Side-chain requirements for a nanobody against a HipA domain protein

The target was the HipA N-terminal subdomain 1 domain-containing protein from an unclassified Frigoribacterium.

Target sequence: MSADLFGTFTNVRPRYARDSSGHVTAYDVERDGVVLGRLWWDSTVDAASYVPSPSQGDIAMNVGMGWMRRLSDAKARGLPVQEAVAELLLPGAVPKHFGALAPGSRREFTSPDEVRIF

Starting nanobody, numbered sequentially along the chain: QVQLVESGGGLVQAGGSLRLSCAASGRTFSIIFMGWFRQAPGKEREFVAVVYPISGITDYAHSVKGRFTISRDNAKNTVYLQMNSLKPEDTAVYYCAVIIDTPEGYFELYWGQGTQVTVSS

A model of the two together, with the target as the first chain:
Amino acid sequence: MSADLFGTFTNVRPRYARDSSGHVTAYDVERDGVVLGRLWWDSTVDAASYVPSPSQGDIAMNVGMGWMRRLSDAKARGLPVQEAVAELLLPGAVPKHFGALAPGSRREFTSPDEVRIF
Amino acid sequence: QVQLVESGGGLVQAGGSLRLSCAASGRTFSIIFMGWFRQAPGKEREFVAVVYPISGITDYAHSVKGRFTISRDNAKNTVYLQMNSLKPEDTAVYYCAVIIDTPEGYFELYWGQGTQVTVSS
């Protein structure tokens, strides 16, 4: 239960689930030729998240905030996750400094835990 | 593998109306985005309107809200843009865009060839 009277004590932004049914699909997030992380989703349970590359430190984490904001915005608009991801592939969907989904990097993984292995 | 056929552009006086159409054919398994973009000379291509077929949600660029209406014909894989109260600033080449969620498990983006809309004073 959130205490909305104060506003500053709760996060009320909607988000996609972060648990999956098993298999997930992902794109690499790239900036300047460097893979910073992966954006994964599972349309069967309306789940999606960003996973930073452990080797890219604070840059990967900071960029991920922008990607999670975009996912939260799409969820707030009522988009199922597959429509949210399709939107993020469009030119200009995300400011350039957050990187972009890399065309052709699409991969299936047997679990979200495997997405963390770069 | 997907062909987009655009129609409906032309010359119209300010205050007038036009209706654009874009029909998708070929390997149109799961269309998850149908939309319109436009490009005026010397400017970047800009978003105009979208319909998301799964959710039914529509959205519009601020500059066209209240004047343009996007709709689709579910049976024909066709998207329409009804453009009312046209202004000279709406003059551009209008492009249809479609995203397919393929059985192979990835998204494919297709663009139409564009149709010219010219709004005279």
């Amino acid at each position: 239960m959130s205490a909305d009277l104060f506003g500053t004590f709760t996060n009320v932004r909607p988000r996609y689930a972060r648990d999956s049914s098993g298999h997930v699909t992902a794109y690499d997030v790239e900036r300047d030729g460097v893979v910073l992380g992966r954006l994964w989703w599972d349309s069967t349970v309306d789940a999606a998240s960003y996973v930073p590359s452990p080797s890219q430190g604070d840059i990967a984490m900071n960029v991920g905030m922008g990607w999670m904001r975009r996912l939260s915005d799409a969820k707030a608009r009522g988009l199922p996750v597959q429509e949210a991801v399709a939107e993020l592939l469009l030119p200009g969907a995300v400011p350039k400094h957050f990187g972009a989904l890399a065309p052709g990097s699409r991969r299936e993984f047997t679990s979200p835990d495997e997405v963390r292995i770069f | 593998q997907v062909q987009l056929v655009e129609s409906g552009g032309g010359l119209v006086q300010a205050g007038g109306s036009l209706r654009l159409s874009c029909a998708a054919s070929g390997r149109t398994f799961s269309i998850i985005f149908m939309g319109w973009f436009r490009q005026a000379p010397g400017k970047e291509r800009e978003f105009v309107a979208v319909v998301y077929p799964i959710s039914g949600i529509t959205d519009y660029a601020h500059s066209v809200k209240g004047r343009f209406t996007i709709s689709r014909d579910n049976a024909k894989n066709t998207v329409y843009l009804q453009m009312n109260s046209l202004k000279p600033e709406d003059t551009a080449v209008y492009y249809c865009a479609v995203i397919i969620d393929t059985p192979e498990g990835y998204f494919e983006l297709y663009w139409g060839q564009g149709t010219q809309v010219t709004v005279s004073s």

All structures and binding outcomes described here were predicted by computation, and none was measured.

The first mutant combined I32→H in the binder's CDR1 with Y106→W in its CDR3. I32 had rested against target A86, and Y106 against target R106. Against the starting design, which served as the incumbent, the mutant lost on predicted affinity. It could not be placed reliably on the target, so neither the cause nor the mutation responsible could be identified.

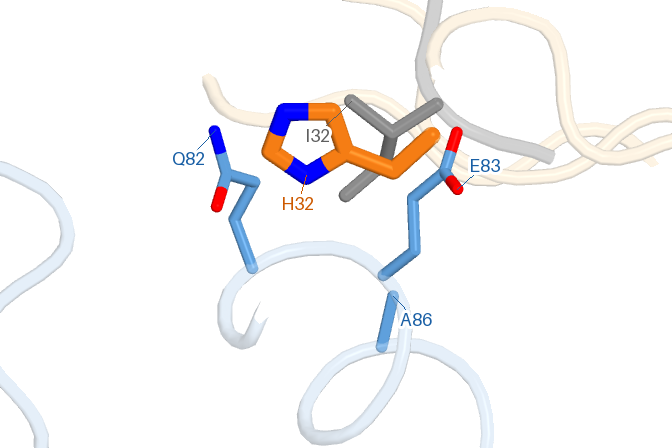
I32→H near target Q82, E83 and A86, with the old side chain in gray, the new one in orange and target residues in blue. In every panel, a dashed line is a polar contact in that particular model; the text follows the consensus of the predictions, so the two can differ.

I54→G removed a CDR2 side chain that lay against target P80, Q82 and E83, at a position that also made a backbone hydrogen bond to E83. Once this mutation was made, the binder was expected to grip the target more loosely than the incumbent. No dependable binding geometry emerged. Glycine may have cost side-chain contact, made the loop too flexible, or both.

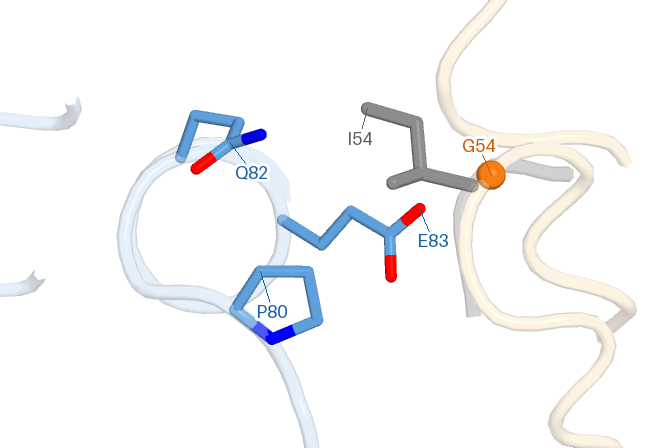
I54→G beside target P80, Q82 and E83.

Y52→F deleted the hydroxyl from a CDR2 tyrosine that touched target L79 and E83 and hydrogen-bonded to E87. Taken alone, this mutation was predicted to make binding far tighter, and the mutant became the incumbent. F52 retained the contacts with L79 and E83 and lay against E87 without the hydrogen bond, while binder F107 gained contact with target Q82. The site probably suited a nonpolar ring, since a hydrogen bond does not always repay the cost of stripping water from its partners.

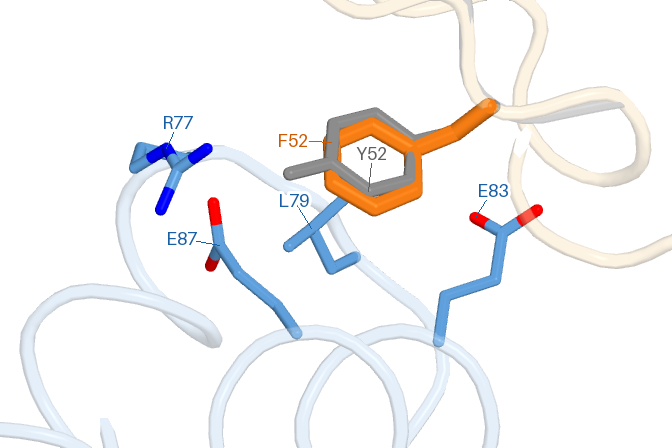
Y52→F among target R77, L79, E83 and E87.

D101→E lengthened an acidic CDR3 residue that had no consistent contact with the target. Modelling suggested better binding, and the mutation was carried forward. E101 likewise found no lasting partner, but binder E104 gained a backbone hydrogen bond to target R106. The benefit may therefore have been indirect, arising from a change in the shape of the loop.

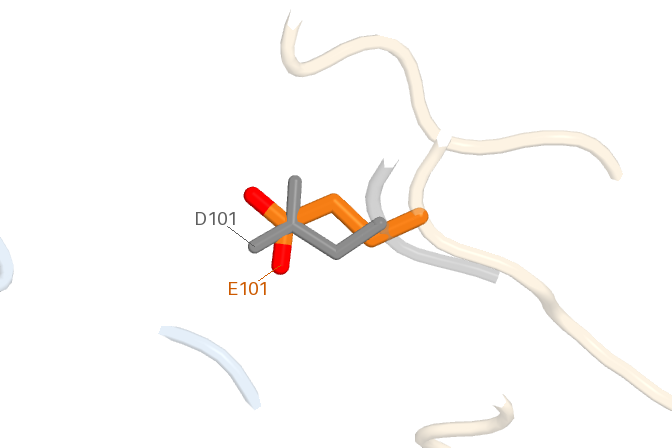
D101→E, with no target residue near enough to be drawn.

F52→D and I54→Y were introduced together in CDR2. F52 had contacted target L79, E83 and E87, while I54 had met Q82 and E83, with a backbone hydrogen bond to the latter. With both mutations in place, the binder was predicted to underperform the incumbent by a wide margin. No credible complex was obtained. Replacing a ring with a carboxylate near target E83 and E87 plausibly caused repulsion, although the bulky tyrosine may also have contributed.

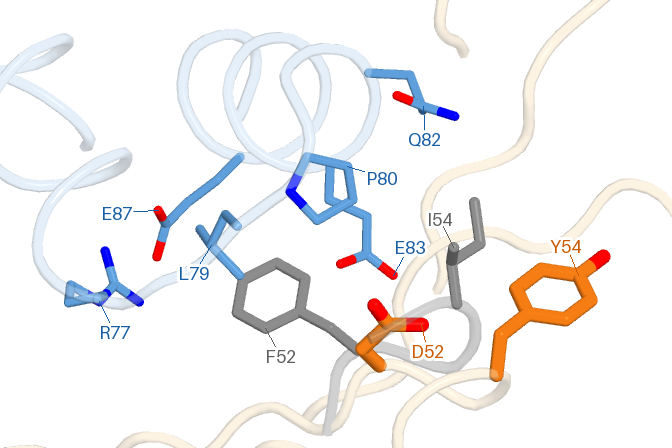
F52→D and I54→Y laid onto the earlier design's pose, near target L79, Q82, E83 and E87.

Another mutant paired I99→F with E104→D in CDR3. I99 had sat against target A86 and L90, and E104 had made the backbone hydrogen bond to target R106. The computed effect was strongly unfavorable for binding. The mutant's position on the target was uncertain, leaving crowding by the phenylalanine and disturbance of the loop as untested explanations.

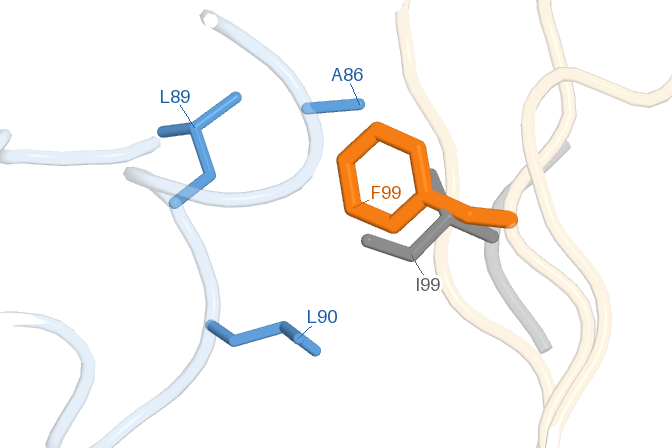
I99→F beside target A86, L89 and L90.

I99→F was then paired with Y106→H, altering the binder residue that touched target A86 and L90 and the one that touched target R106. Against the incumbent, this mutant lost heavily on predicted affinity. Again there was no trustworthy structure to inspect. The shared phenylalanine was the natural suspect, perhaps being too large for the space, but it was never examined alone.

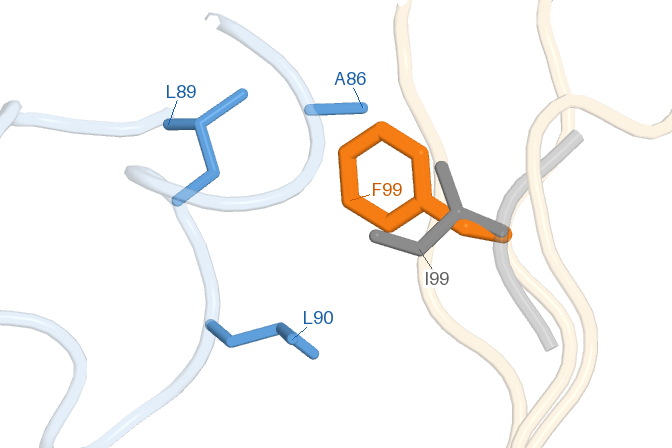
I99→F from the mutant also carrying Y106→H, with target A86, L89 and L90.

F52→K and I54→R placed positive charges in CDR2, where F52 had met target L79, E83 and E87 and I54 had met Q82 and E83. Once these mutations were made, the binder was expected to hold the target far more loosely than the incumbent. The modelling settled on no reliable arrangement. Charges complementary to the target's glutamates apparently could not replace the nonpolar side chains, although the two mutations were not separated.

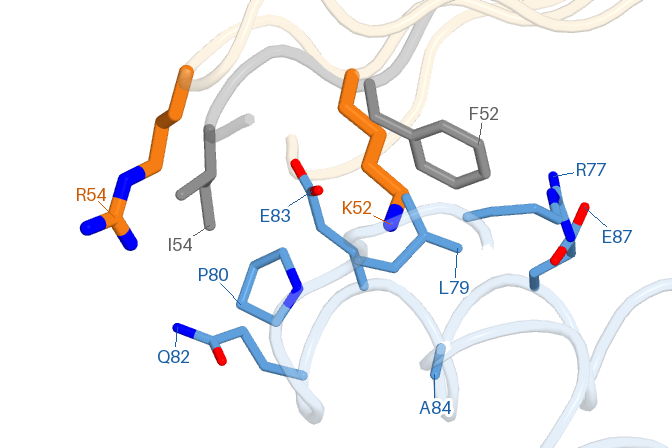
F52→K and I54→R laid onto the earlier design's pose, near target R77, L79, Q82, E83 and E87.

Y106→Q and F107→Q replaced adjacent aromatic residues in CDR3. Y106 had leaned on target R106, and F107 had spanned target W41, Q82, V85, A86 and L89. The prediction was that this mutant might well bind less tightly than the incumbent. Q106 still touched target R106, whereas Q107 retained only L89. The likelier cause was thus the loss of the F107 ring from a largely hydrophobic patch, which a polar amide would cover poorly.

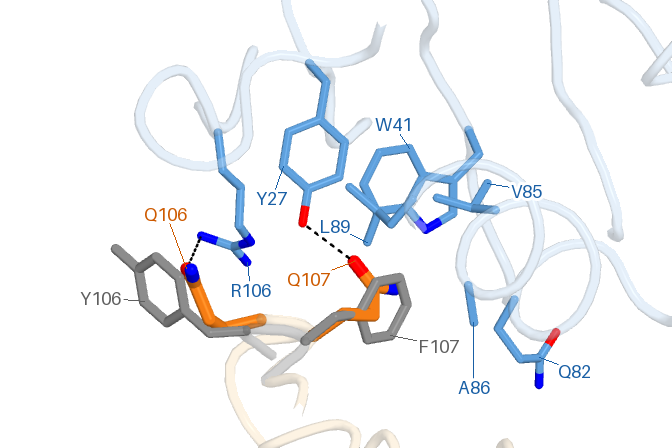
Y106→Q and F107→Q with target Y27, W41, Q82, V85, A86, L89 and R106.

I32→F in CDR1 was combined with D59→G in CDR2. I32 had touched target A86, and D59 had formed a salt bridge with target R77. Evaluation of the model suggested poorer binding. F32 met target Q82 instead of A86, and G59 had no stable partner. Elsewhere in the binder, I54 lost target Q82, F107 lost target W41, and E104 lost its backbone hydrogen bond. Either the missing salt bridge or displacement by the larger ring could have been responsible.

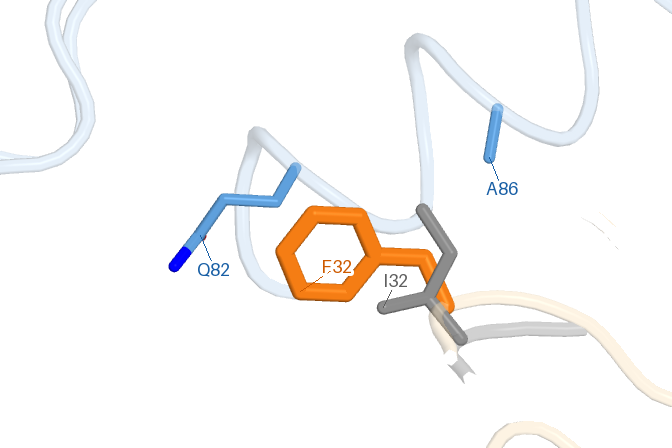
I32→F beside target Q82 and A86.

I57→G removed the CDR2 side chain that covered target G78 and L79. With glycine in place, the binder fell far short of the incumbent in predicted binding. G57 no longer engaged the target, and binder D59 came close to the similarly charged target E87. A nonpolar side chain here probably both covered the target loop and helped hold CDR2 in position.

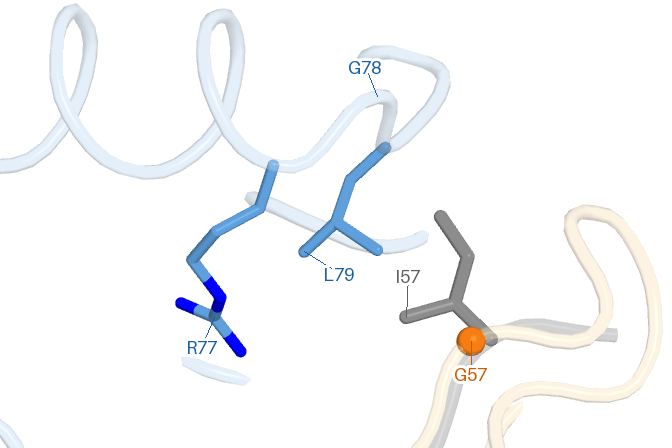
I57→G beside target R77, G78 and L79.

F33→L in CDR1 and I57→V in CDR2 each made a hydrophobic residue smaller. F33 had touched target L90, and I57 had touched G78 and L79. The computed effect was favorable for binding, and both mutations passed into the incumbent. L33 reached target A86 and E87 as well as L90, while V57 kept only L79. Binder I32 gained target E83 and framework F37 gained target P91, although binder F107 lost A86, L109 lost L90, and D59 approached the like charge of E87. Leucine may have let the binder settle differently on the target helix, but this mutant alone could not apportion the credit.

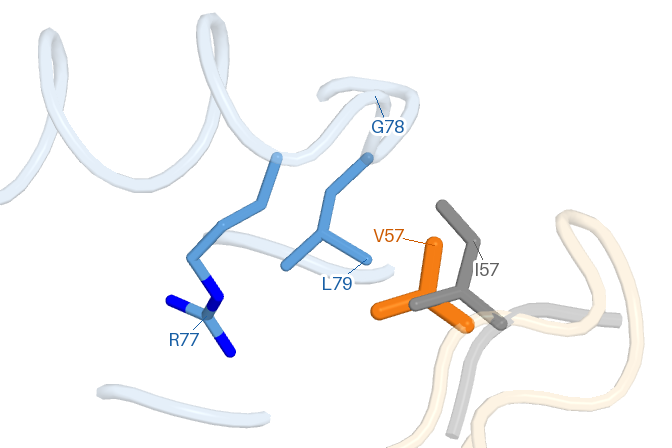
I57→V beside target R77, G78 and L79.

I54→E put an acid in place of the binder isoleucine that contacted target P80, Q82 and E83 and made a backbone hydrogen bond to E83. Against the incumbent, the mutant tied on predicted affinity and was not adopted. E54 only grazed target E83, while binder F107 regained target A86. The isoleucine's contacts seemed dispensable in this background, and the glutamate may have avoided repulsion by staying largely in solvent.

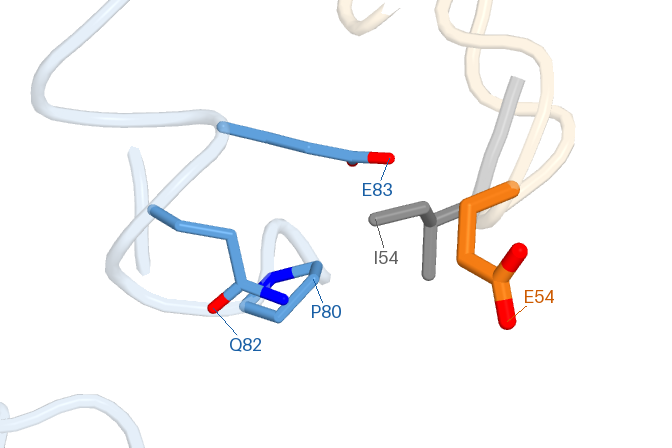
I54→E near target P80, Q82 and E83.

L33→F restored the original CDR1 residue, replacing a leucine that touched target A86, E87 and L90. Once the reversion was made, the binder was expected to grip more loosely than the incumbent. F33 reached only L90, and the accompanying shifts reversed: binder I32 and F37 lost target E83 and P91, binder F107 and L109 recovered A86 and L90, and D59 drew away from E87. Because V57 remained, this comparison isolated a benefit of leucine, probably a closer fit against the helix.

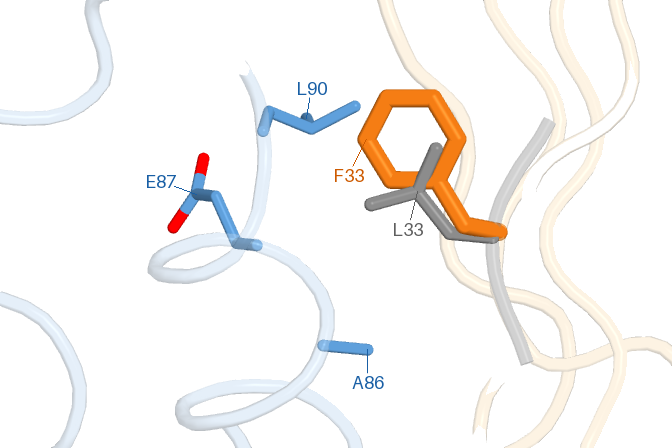
L33→F beside target A86, E87 and L90.

I54→V shortened the binder side chain lying against target P80, Q82 and E83. Taken alone, it gave a mutant predicted to bind about as tightly as the incumbent, and I54 was retained. V54 made only glancing contact with E83, while binder D59 came to rest on target R77 and F107 on target A86. The tolerance of both valine and glutamate suggested that glycine's earlier penalty reflected flexibility, though that mutation had been made in a different background.

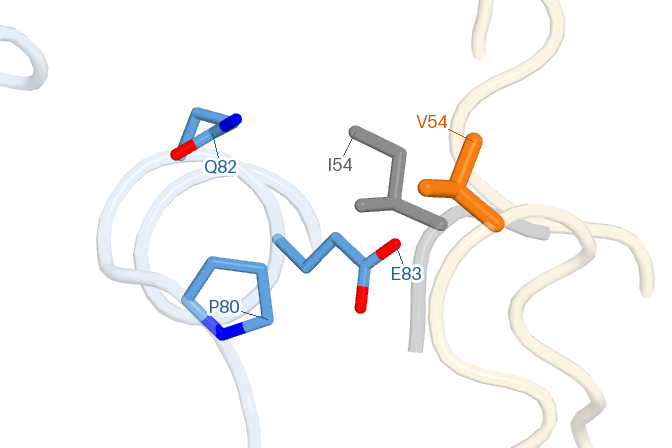
I54→V near target P80, Q82 and E83.

Y106→K exchanged the CDR3 tyrosine resting on target R106 for a basic residue. Modelling suggested essentially unchanged binding, and the incumbent stood. Binder K106 still lay against the arginine despite their like charges. The contact apparently needed no aromatic ring, perhaps because the aliphatic part of lysine served as well.

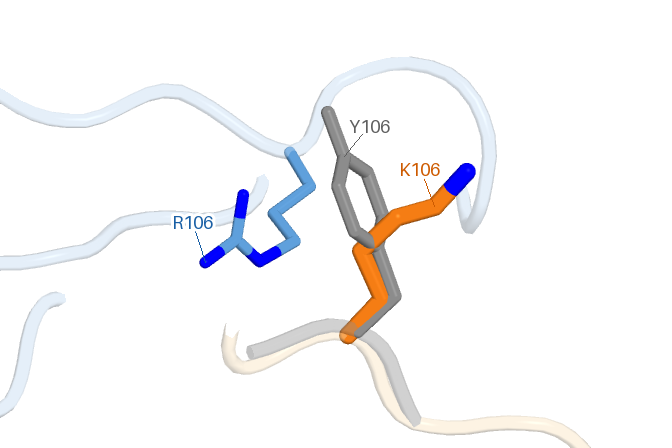
Binder Y106→K beside target R106.

I32→L and I99→V were conservative mutations in CDR1 and CDR3. I32 had contacted target Q82, E83 and A86, and I99 had contacted A86 and L90. With both in place, the binder matched the incumbent in predicted binding, and neither was kept. L32 lost E83 and V99 lost L90, while binder F107 exchanged target Y27 for A86. Both positions seemed to accept modest aliphatic changes that preserved contact with A86.

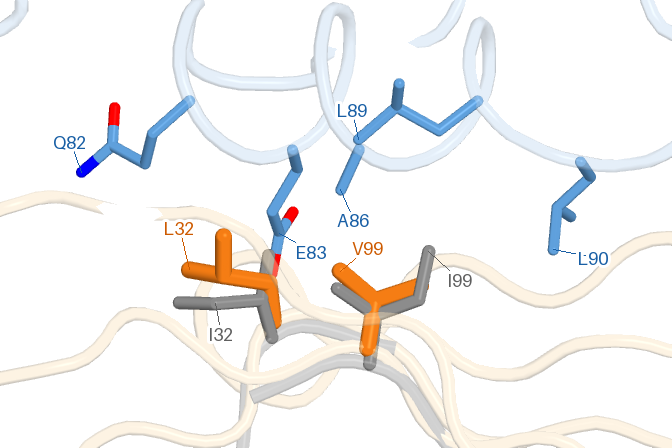
I32→L and I99→V with target Q82, E83, A86, L89 and L90.

F52→R replaced the CDR2 ring lying against target L79, E83 and E87. The computed effect was unfavorable for binding. R52 kept L79 and E83 and formed a salt bridge with E87, but it also approached the positive charge of target R77. Among other shifts, binder L33 lost target A86 and I54 lost target Q82, while binder F107 and L109 regained A86 and L90. Repulsion and the cost of burying a charge probably outweighed the salt bridge, in keeping with the earlier preference for phenylalanine over tyrosine.

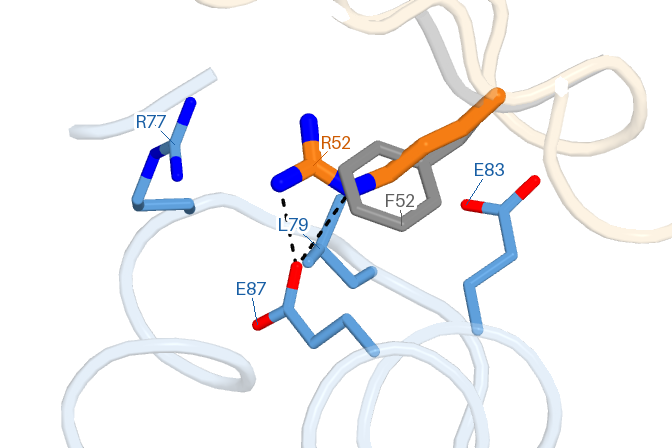
F52→R among target R77, L79, E83 and E87.

The best design overall carried F33→L, Y52→F, I57→V and D101→E, and was predicted to bind far better than the starting nanobody.

Final sequence: QVQLVESGGGLVQAGGSLRLSCAASGRTFSIILMGWFRQAPGKEREFVAVVFPISGVTDYAHSVKGRFTISRDNAKNTVYLQMNSLKPEDTAVYYCAVIIETPEGYFELYWGQGTQVTVSS

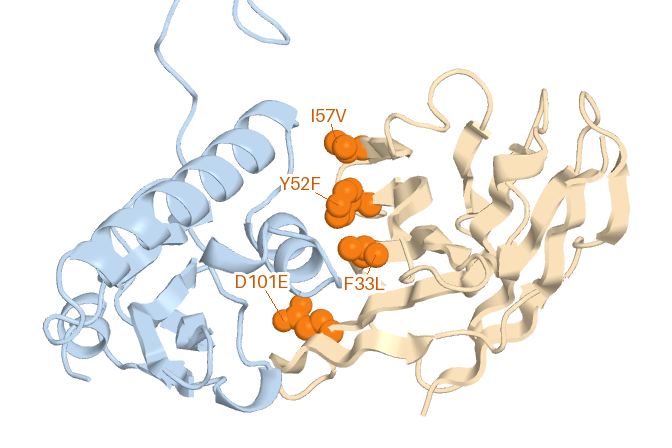
The final complex, with the target in pale blue, the binder in pale orange and side chains that differ from the start as orange spheres.

The predictions favored a mainly nonpolar binder surface laid along the target's Q82–L89 helix and the flanking L79 and L90. On the binder, the clearest preferences were for phenylalanine at 52 and leucine at 33. The results also supported an aromatic ring at 107, facing target W41, V85 and L89, and moderately sized aliphatic residues at 32, 57 and 99. Glutamate was preferred at 101 despite making no steady contact. In the final model, polar links joined binder I54 and S55 to target E83, binder D59 to target R77, binder E44 to target K96, and the binder's G105 to target R106, though their individual worth was not established. Binder position 54 tolerated valine or glutamate, and 106 tolerated lysine.

The predictions disfavored glycine at binder positions 54 and 57, and a hydroxyl or charge at 52, even when it paired with target E87. On the weaker evidence of double mutants, they also argued against rings at 32 and 99 and a polar residue at 107. Despite the acidic residues on this face of the target, they favored well-fitted hydrophobic side chains over added complementary charge.